# Fitting a minibinder to a HIT domain protein

The surface this minibinder covered had an exposed β-strand running through its middle, a helix bearing aromatic and lysine side chains on one side, and a leucine-rich helix on the other. It belonged to a HIT domain-containing protein from a candidate division WOR-3 bacterium.

Target sequence: MRNNLQTEKTKIKGGNVGKNCILCQVIRGELPSYKVYEDEKIVGILDINPITKGHCLIIPKQHRVWFTDLVSGEAGPFFKAVWTVSKQLKKAFNAQYVTLLIRGTRIPHLHAHLVPSIKGELSATDRILDLLQYVQENQKSVVKPSEFKRIAKLIRATNP

Starting binder: NPGEIITLRVPGTATVTAGDRTLDLSILGVASAPKGADDFDFDLIVDLDFDDNVDDPNNEEFFDRLAAVVAFYYDFFRDEARDFLAQFR

Predicted starting complex, target first:
């Protein structure tokens, strides 16, 4: 997860090979994660710097840099995972809706953000827009490290 | 000013249809760059409200169409933002 500061990092381009890709390392089990979804082609994990509680990343296991790199047999499973986890998030957190955020920068391994909008709180879209502007740190959800295991378990146990 | 951040927001809607199923999407493209920059950041924001009509996890046609719609609007809005932001170089 990228943390925005006063200025966006300027590294816009560049492909990573899978060995150096942080998301590939997570997928291979070389870096820790809190999984909420997994099938043959796709994994879902909690974002450890969540915009809202339950913020997840949906990630193809194959190192695909961009949407145009997905072959037809991969796009369906990717969005099936988006559907599945979105419904789990909506129920688990009684969210009004779930925002799909696709970023075209920073980590060249395709991943979709799923960000629940919790009733009575600033919407996920508004928080995302604020993070893209000037003052982003005040808009992030505060989730204690000890809570990630509980949140992942709650999401996994919730029927779509 | 050279340090000024230029932001473009491109709102839109799309409909994904497969057989009898329809999902309406609210889509927002967001591009930003420092004024005069050669490149920009681009994000696509889609509000998802899957209803009971999209409860078949084996509906491959629907998910393929959803993927195509999202991919199309990402590329379309990104290209539109590129053209707009070029005016400030």
């Amino acid at each position: 997860m990228r943390n925005n500061l006063q200025t966006e990092k300027t590294k816009i381009k560049g492909g990573n090979v899978g060995k150096n890709c942080i998301l590939c390392q997570v997928i291979r089990g070389e870096l820790p994660s809190y999984k909420v979804y997994e099938d043959e082609k796709i994994v879902g994990i909690l974002d450890i710097n969540p915009i809202t509680k339950g913020h997840c990343l949906i990630i193809p296991k194959q190192h695909r840099v961009w949407f145009t790199d997905l072959v037809s047999g991969e796009a369906g499973p990717f969005f099936k995972a988006v559907w599945t986890v979105s419904k789990q998030l909506k129920k688990a957190f009684n969210a009004q809706y779930v925002t799909l955020l696709i970023r075209g920068t920073r980590i060249p391994h395709l991943h979709a953000h799923l960000v629940p909008s919790i009733k009575g709180e600033l919407s996920a879209t508004d928080r995302i827009l604020d993070l893209l502007q000037y003052v982003q740190e005040n808009q992030k959800s505060v989730v204690k490290p000890s809570e990630f295991k509980r949140i992942a378990k709650l999401i996994r146990a919730t029927n779509p | 000013n050279p340090g000024e951040i230029i932001t473009l927001r491109v709102p839109g809607t799309a409909t994904v249809t497969a057989g009898d199923r329809t999902l309406d999407l609210s889509i927002l493209g967001v591009a930003s760059a420092p004024k005069g920059a050669d490149d920009f950041d681009f994000d696509l924001i889609v509000d998802l409200d899957f209803d009971d009509n999209v409860d078949d996890p084996n509906n491959e046609e629907f998910f393929d169409r959803l993927a195509a719609v999202v991919a199309f609007y990402y590329d379309f809005f990104r290209d539109e933002a590129r053209d707009f932001l070029a005016q400030f170089r």

In the starting model, the binder's third strand paired with target residues V98 to G104. The following loop and helix lay against target F79 and W83, while its first two strands reached target L129 and L132. All structures and rankings here came from computational prediction, and none was confirmed by experiment. Each design was built on the best one so far, the current lead, and compared with it.

## The helix and loop facing target W83

L28A/N58G/F63G ranked far lower than the starting binder. No reliable binding arrangement emerged, so only the old contacts offered clues. Binder F63 had nestled among target G76, F79, K80 and W83, binder L28 had rested against target L129, and binder N58 had grazed target K80. Removing hydrophobic bulk on both sides of the paired strand was a plausible cause, and glycine may also have loosened the helix.

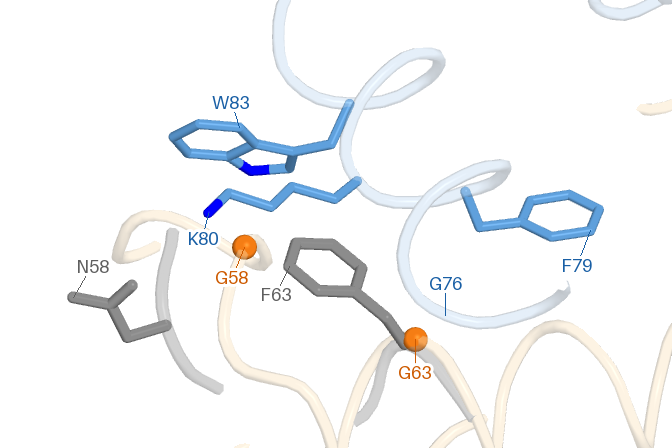
F63G and N58G, laid onto the earlier design's pose near target G76, F79, K80 and W83, with old side chains gray, new ones orange and target residues blue. Dashes in these pictures mark polar contacts in a single prediction; a bond that most other predictions lack is treated as absent in the text.

D41E/F42L/F63Q also ranked far lower. Binder E41 formed a salt bridge with target R103, replacing the aspartate's like-charge encounter with target E8, and binder L42 kept the backbone hydrogen bond to target G104. Binder Q63, however, reached only target G76 and K80, giving up F79 and W83. A polar amide probably suited that aromatic surface poorly, although the substitution was not tested alone.

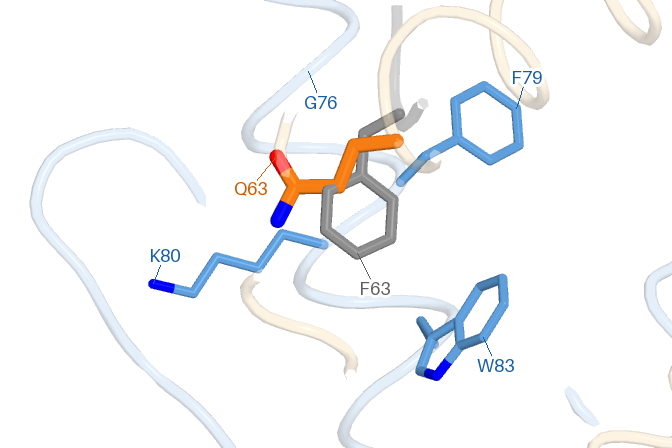
F63Q beside target G76, F79, K80 and W83.

With R9I/L44W/F50Y, the ranking fell a long way. The prediction could not place this binder with confidence. Previously, binder R9 had touched target L129, binder L44 had paired through its backbone with target I102, and binder F50 had sat against target W83, S86 and K87. A bulky tryptophan or an added hydroxyl might have crowded these sites, but the cause stayed unresolved.

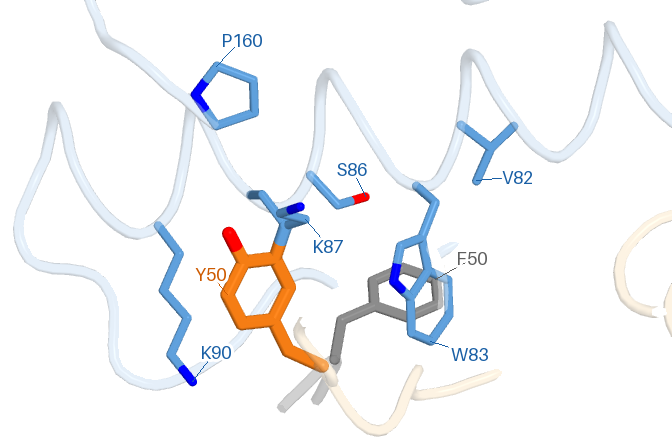
F50Y with target V82, W83, S86, K87, K90 and P160.

## The paired strand and its surroundings

D39H/D43L/V54P came out far below the current lead. Binder L43 exchanged a salt bridge with target R103 for nonpolar contact that extended to target L132, while position 39 had no lasting contact either way. Binder P54 still touched target W83 but lost the backbone hydrogen bond to it, and binder P57 lost that tryptophan too. Proline restricts the backbone, so a distorted loop was one possible explanation.

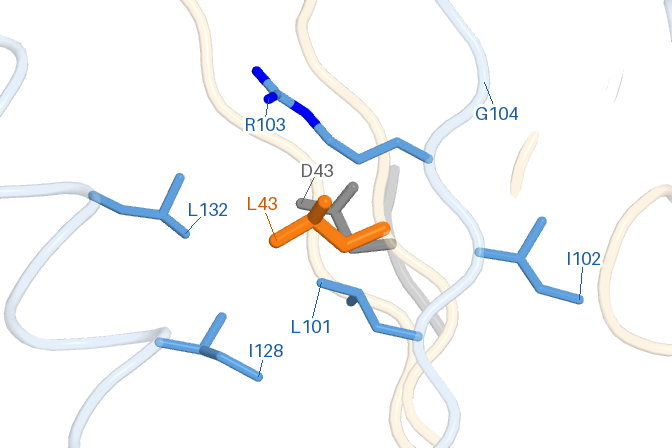
D43L among target L101, I102, R103, G104, I128 and L132.

R21Q ranked higher and became the current lead. Neither arginine nor glutamine at this position on the binder's second strand made sustained contact with the target, so the contacts did not explain the gain.

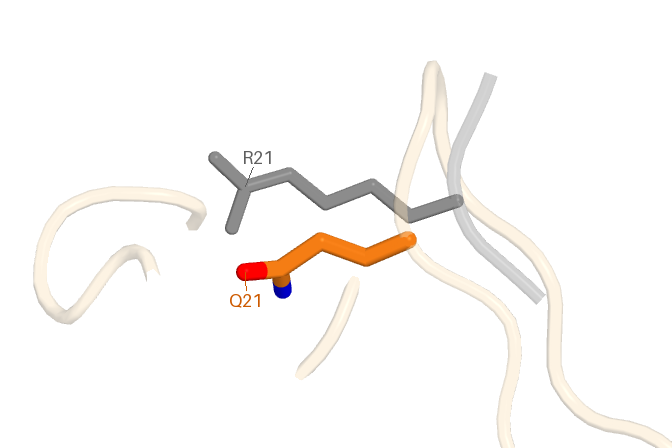
R21Q, with no target residue near enough to be drawn.

D43N/D49Y/A71L ranked higher and was carried forward along with Q21. Binder N43 stayed against target R103 and L132 without the salt bridge. Binder Y49 gave up the aspartate's salt bridge with target K90 and lay against target Y97, while binder L71 offered target F67 more hydrocarbon than alanine had. Binder F40 also gained a backbone hydrogen bond with target N3. Better nonpolar coverage may have helped, though no single substitution could take the credit. The two salt bridges were evidently dispensable in this combination.

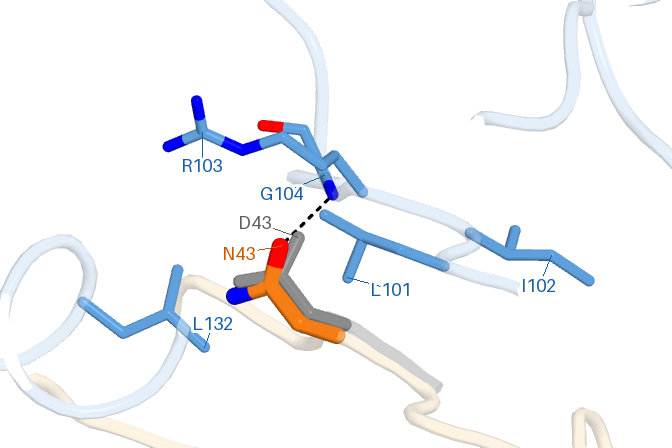
D43N next to target L101, I102, R103, G104 and L132.

## Along the binder's helix

L66F left the ranking about where it was, and the current lead stayed. The leucine had met target F79, whereas the larger ring also reached target V82 and W83. Meanwhile, binder D39 and F40 lost their contacts with target R2 and N3. Covering more of the hydrophobic patch brought no net advantage here.

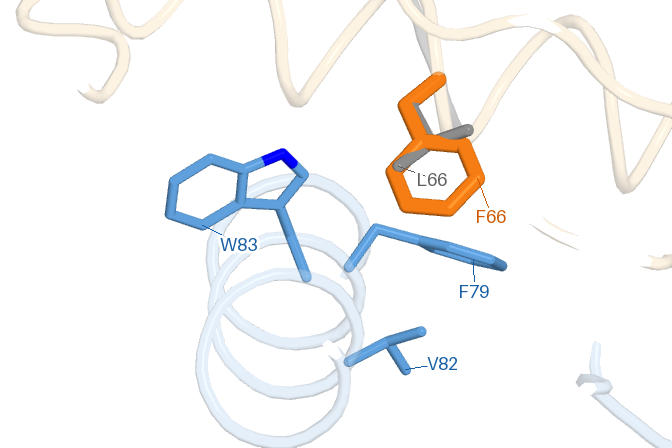
L66F against target F79, V82 and W83.

D75N ranked level with the current lead and was not kept. Both aspartate and asparagine only brushed target T68, suggesting that the charge at this fringe position mattered little. Binder V70 and Y74 gained contact with target F67, while the contacts with target R2 and N3 again fell away.

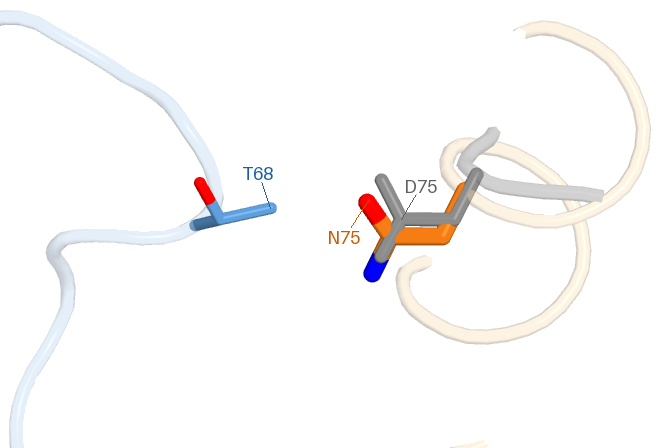
D75N near target T68.

R82G made no appreciable difference to the ranking either. Binder position 82 had no consistent partner on the target before or after. Glycine usually weakens a helix, but any such cost went unseen in this comparison.

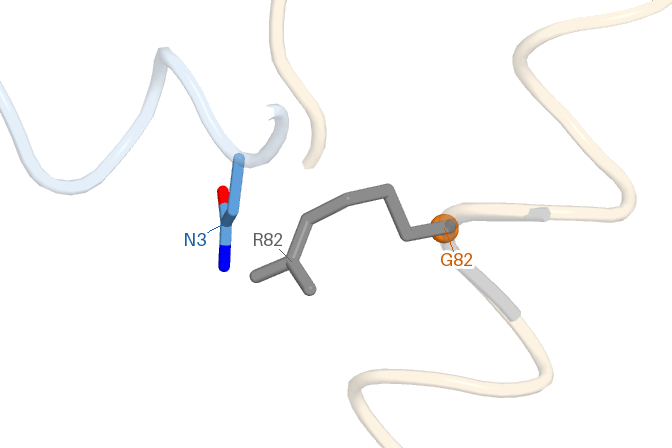
R82G with target N3.

R9H/S32N/F63Y ranked about the same as the current lead. Binder H9, like the arginine, only skimmed target L129, and position 32 traded a faint touch on target Y134 for one on L132. Binder Y63 preserved the contacts that phenylalanine made in the current lead, with target G76, K80 and W83. Alongside the glycine and glutamine designs, this suggested that the site favored an aromatic ring and could accommodate a hydroxyl.

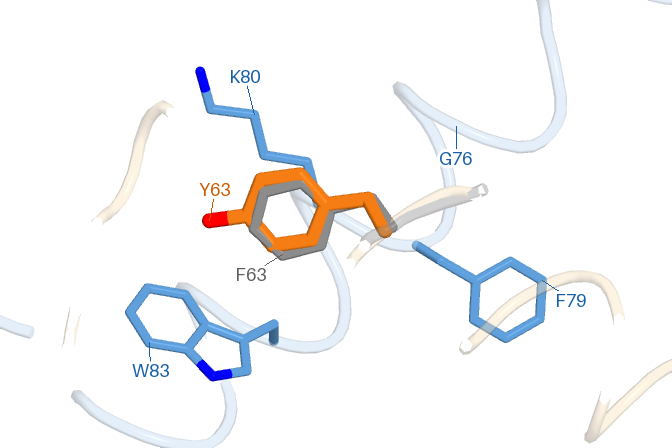
F63Y alongside target G76, F79, K80 and W83.

## Where strand, loop and helix met the target

For L44F/N58D/R82S, the ranking was essentially unchanged. Binder F44 retained both the backbone hydrogen bond and the side-chain contact with target I102, so there seemed to be room for a phenyl ring. Binder D58 turned a hydrogen bond with target K80 into a salt bridge, binder D55 formed another with target K87, and S82 remained clear of the interface. The added charge pairing yielded no net benefit, perhaps because exposed lysines are already well solvated by water.

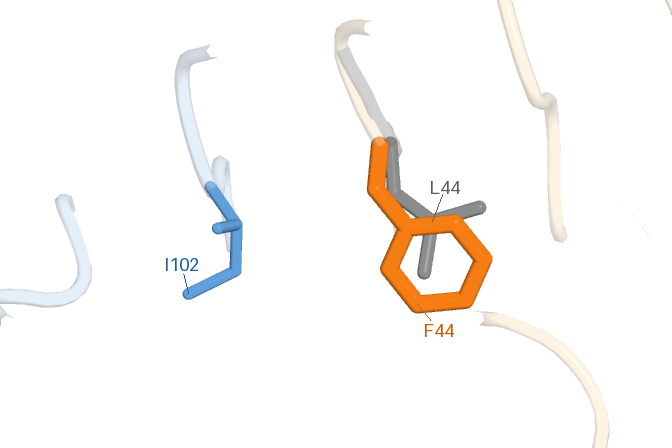
L44F beside target I102.

F63Y/L66R/R89Y ranked far lower. The binder settled in a different position, with Y63 losing target G76 and R66 touching target W83 instead of F79. Binder position 89 stayed out of regular contact. Since F63Y had been tolerated earlier, L66R was the likeliest culprit: it put a charge where both leucine and phenylalanine had covered a hydrophobic surface.

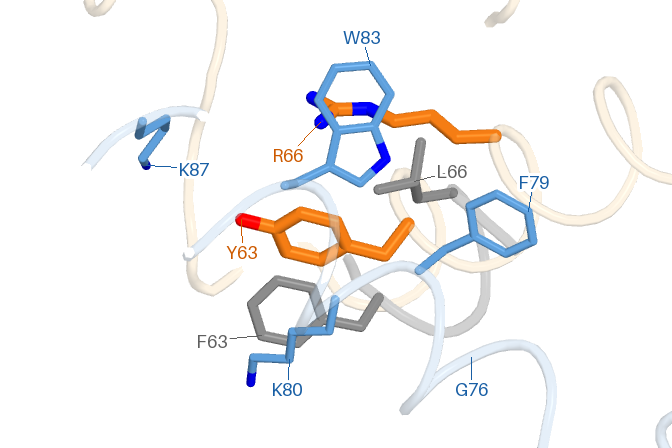
F63Y and L66R near target G76, F79, K80, W83 and K87.

D38N/N43M/R82N neither rose nor fell appreciably in rank. Binder M43 added target L101 and I128 to the asparagine's contacts with R103 and L132, although binder V30 lost touch with target L132. Position 38 shed a marginal contact with target N4, and position 82 again had no stable partner. Position 43 thus appeared to accept either a polar or a flexible hydrophobic side chain, which made the lost salt bridge a weak explanation for the earlier design containing D43L.

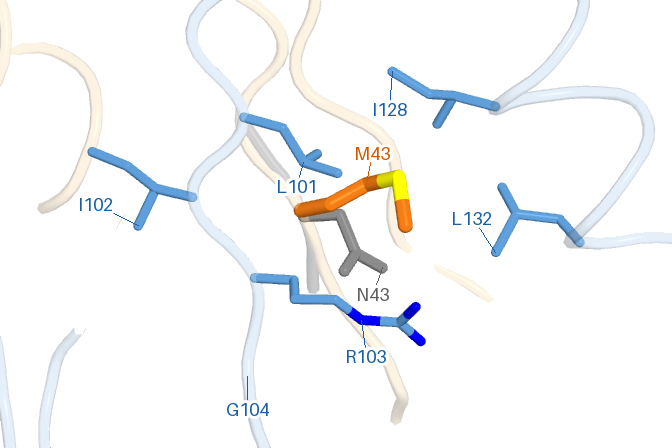
N43M among target L101, I102, R103, G104, I128 and L132.

V10L/V54D/L66F ranked higher, and all three substitutions passed into the current lead. Binder F66 again spread across target F79, V82 and W83, and binder D55 formed a salt bridge with target K87. Positions 10 and 54 had no persistent target contact before or after. Yet L66F alone had been neutral, and that salt bridge had also appeared in designs that ranked level. The gain may have depended on the combination, or on effects within the binder that these contacts did not reveal.

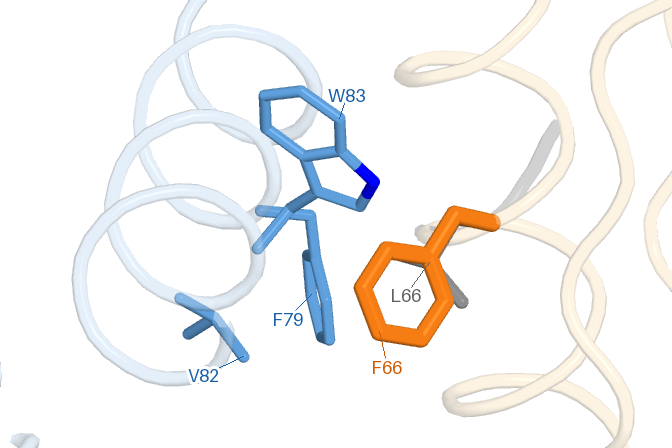
L66F with target F79, V82 and W83.

## The flanks and center of the interface

R9L/L23Q/D64Q ranked lower. Binder L9 barely reached target L129, against which the arginine had rested. Binder Q23 made fuller contact with target W83 than leucine had, and position 64 still only grazed target G76. On the paired strand, binder I45 lost target L129, and binder L48 lost its side-chain contacts with target V98 and L100. Looser packing along that strand could account for the drop, though it could not be traced to one substitution.

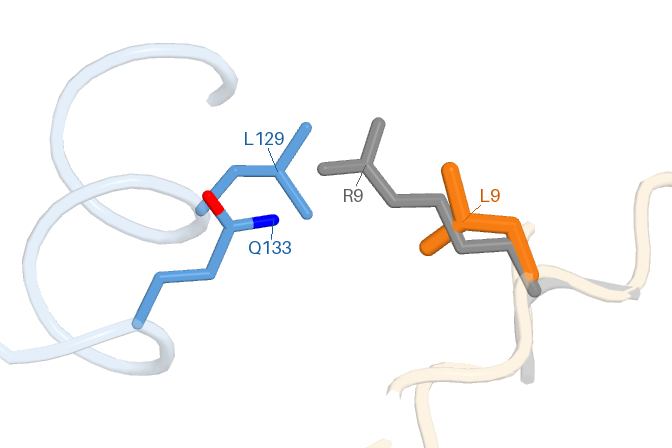
R9L near target L129 and Q133.

D47Q ranked on a par with the current lead. The longer, neutral side chain kept the contact with target Y97 and the hydrogen bond to target T125, but lost the one to T99. A negative charge therefore seemed unnecessary. Binder L48 also slipped from target V98 and L100 here, so that loss alone was unlikely to explain the preceding design's decline.

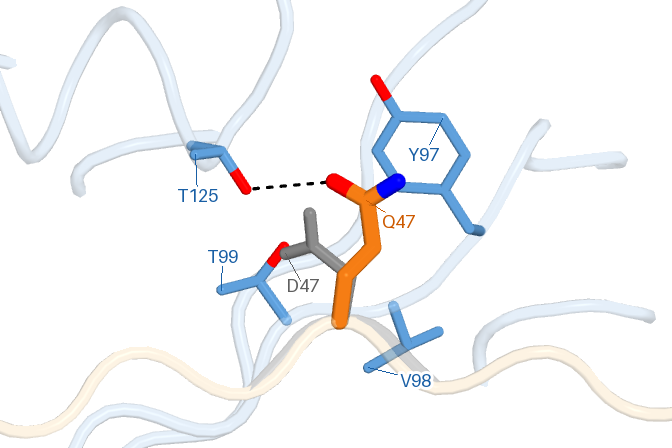
D47Q with target Y97, V98, T99 and T125.

D55Q/A67W/Y74L produced no clear change in rank. Binder Q55 stayed against target W83 but lost the salt bridge with target K87. Binder W67 met the same target residues as alanine, A75 and F79, and binder L74 kept target I102 while adding W66 and F67. Elsewhere, binder F66 lost target W83 and binder L71 lost target F67. The helix seemed to redistribute its hydrophobic contacts without improving on them.

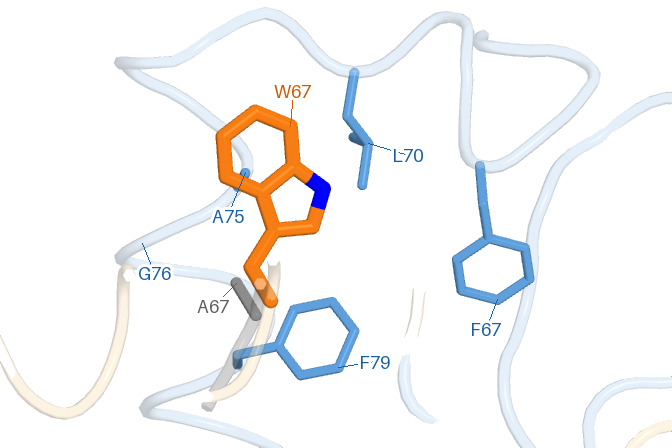
A67W near target F67, L70, A75, G76 and F79.

## What this surface favored

The best design overall came from the V10L/V54D/L66F step and carried V10L/R21Q/D43N/D49Y/V54D/L66F/A71L relative to the start. It ranked far higher than the starting binder, and its interface was predicted with confidence.

Final binder: NPGEIITLRLPGTATVTAGDQTLDLSILGVASAPKGADDFDFNLIVDLYFDDNDDDPNNEEFFDRFAAVVLFYYDFFRDEARDFLAQFR

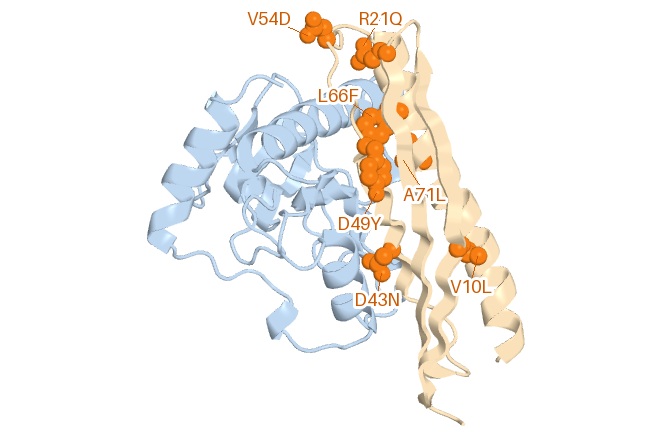
The final complex, with the target pale blue, the binder pale orange and side chains that differ from the start shown as orange spheres.

The predictions favored a strand whose backbone, at binder positions 42, 44, 46 and 48, paired with target G104, I102, L100 and V98. Hydrophobic side chains filled 44, 45, 46 and 48, and a hydrogen-bonding one at 47 reached target T125. Position 43 accepted asparagine or methionine, and tyrosine at 49 covered target Y97.

Beside that strand, the favored designs covered the patch around target F79 and W83 with phenylalanine at binder 50, an aromatic ring at 63, and leucine or phenylalanine at 66. Nonpolar residues at binder 67, 70 and 71 extended the coverage toward target F67, while binder L28 and V30 met target L129 and L132 on the opposite flank.

The predictions argued against glycine or glutamine at binder 63 and arginine at 66, and gave reason for caution with proline at 54, though each was seen only alongside other substitutions. Exposed salt bridges came and went with no consistent effect. The higher-ranking designs all preserved the paired backbone and the hydrophobic surfaces on either side of it.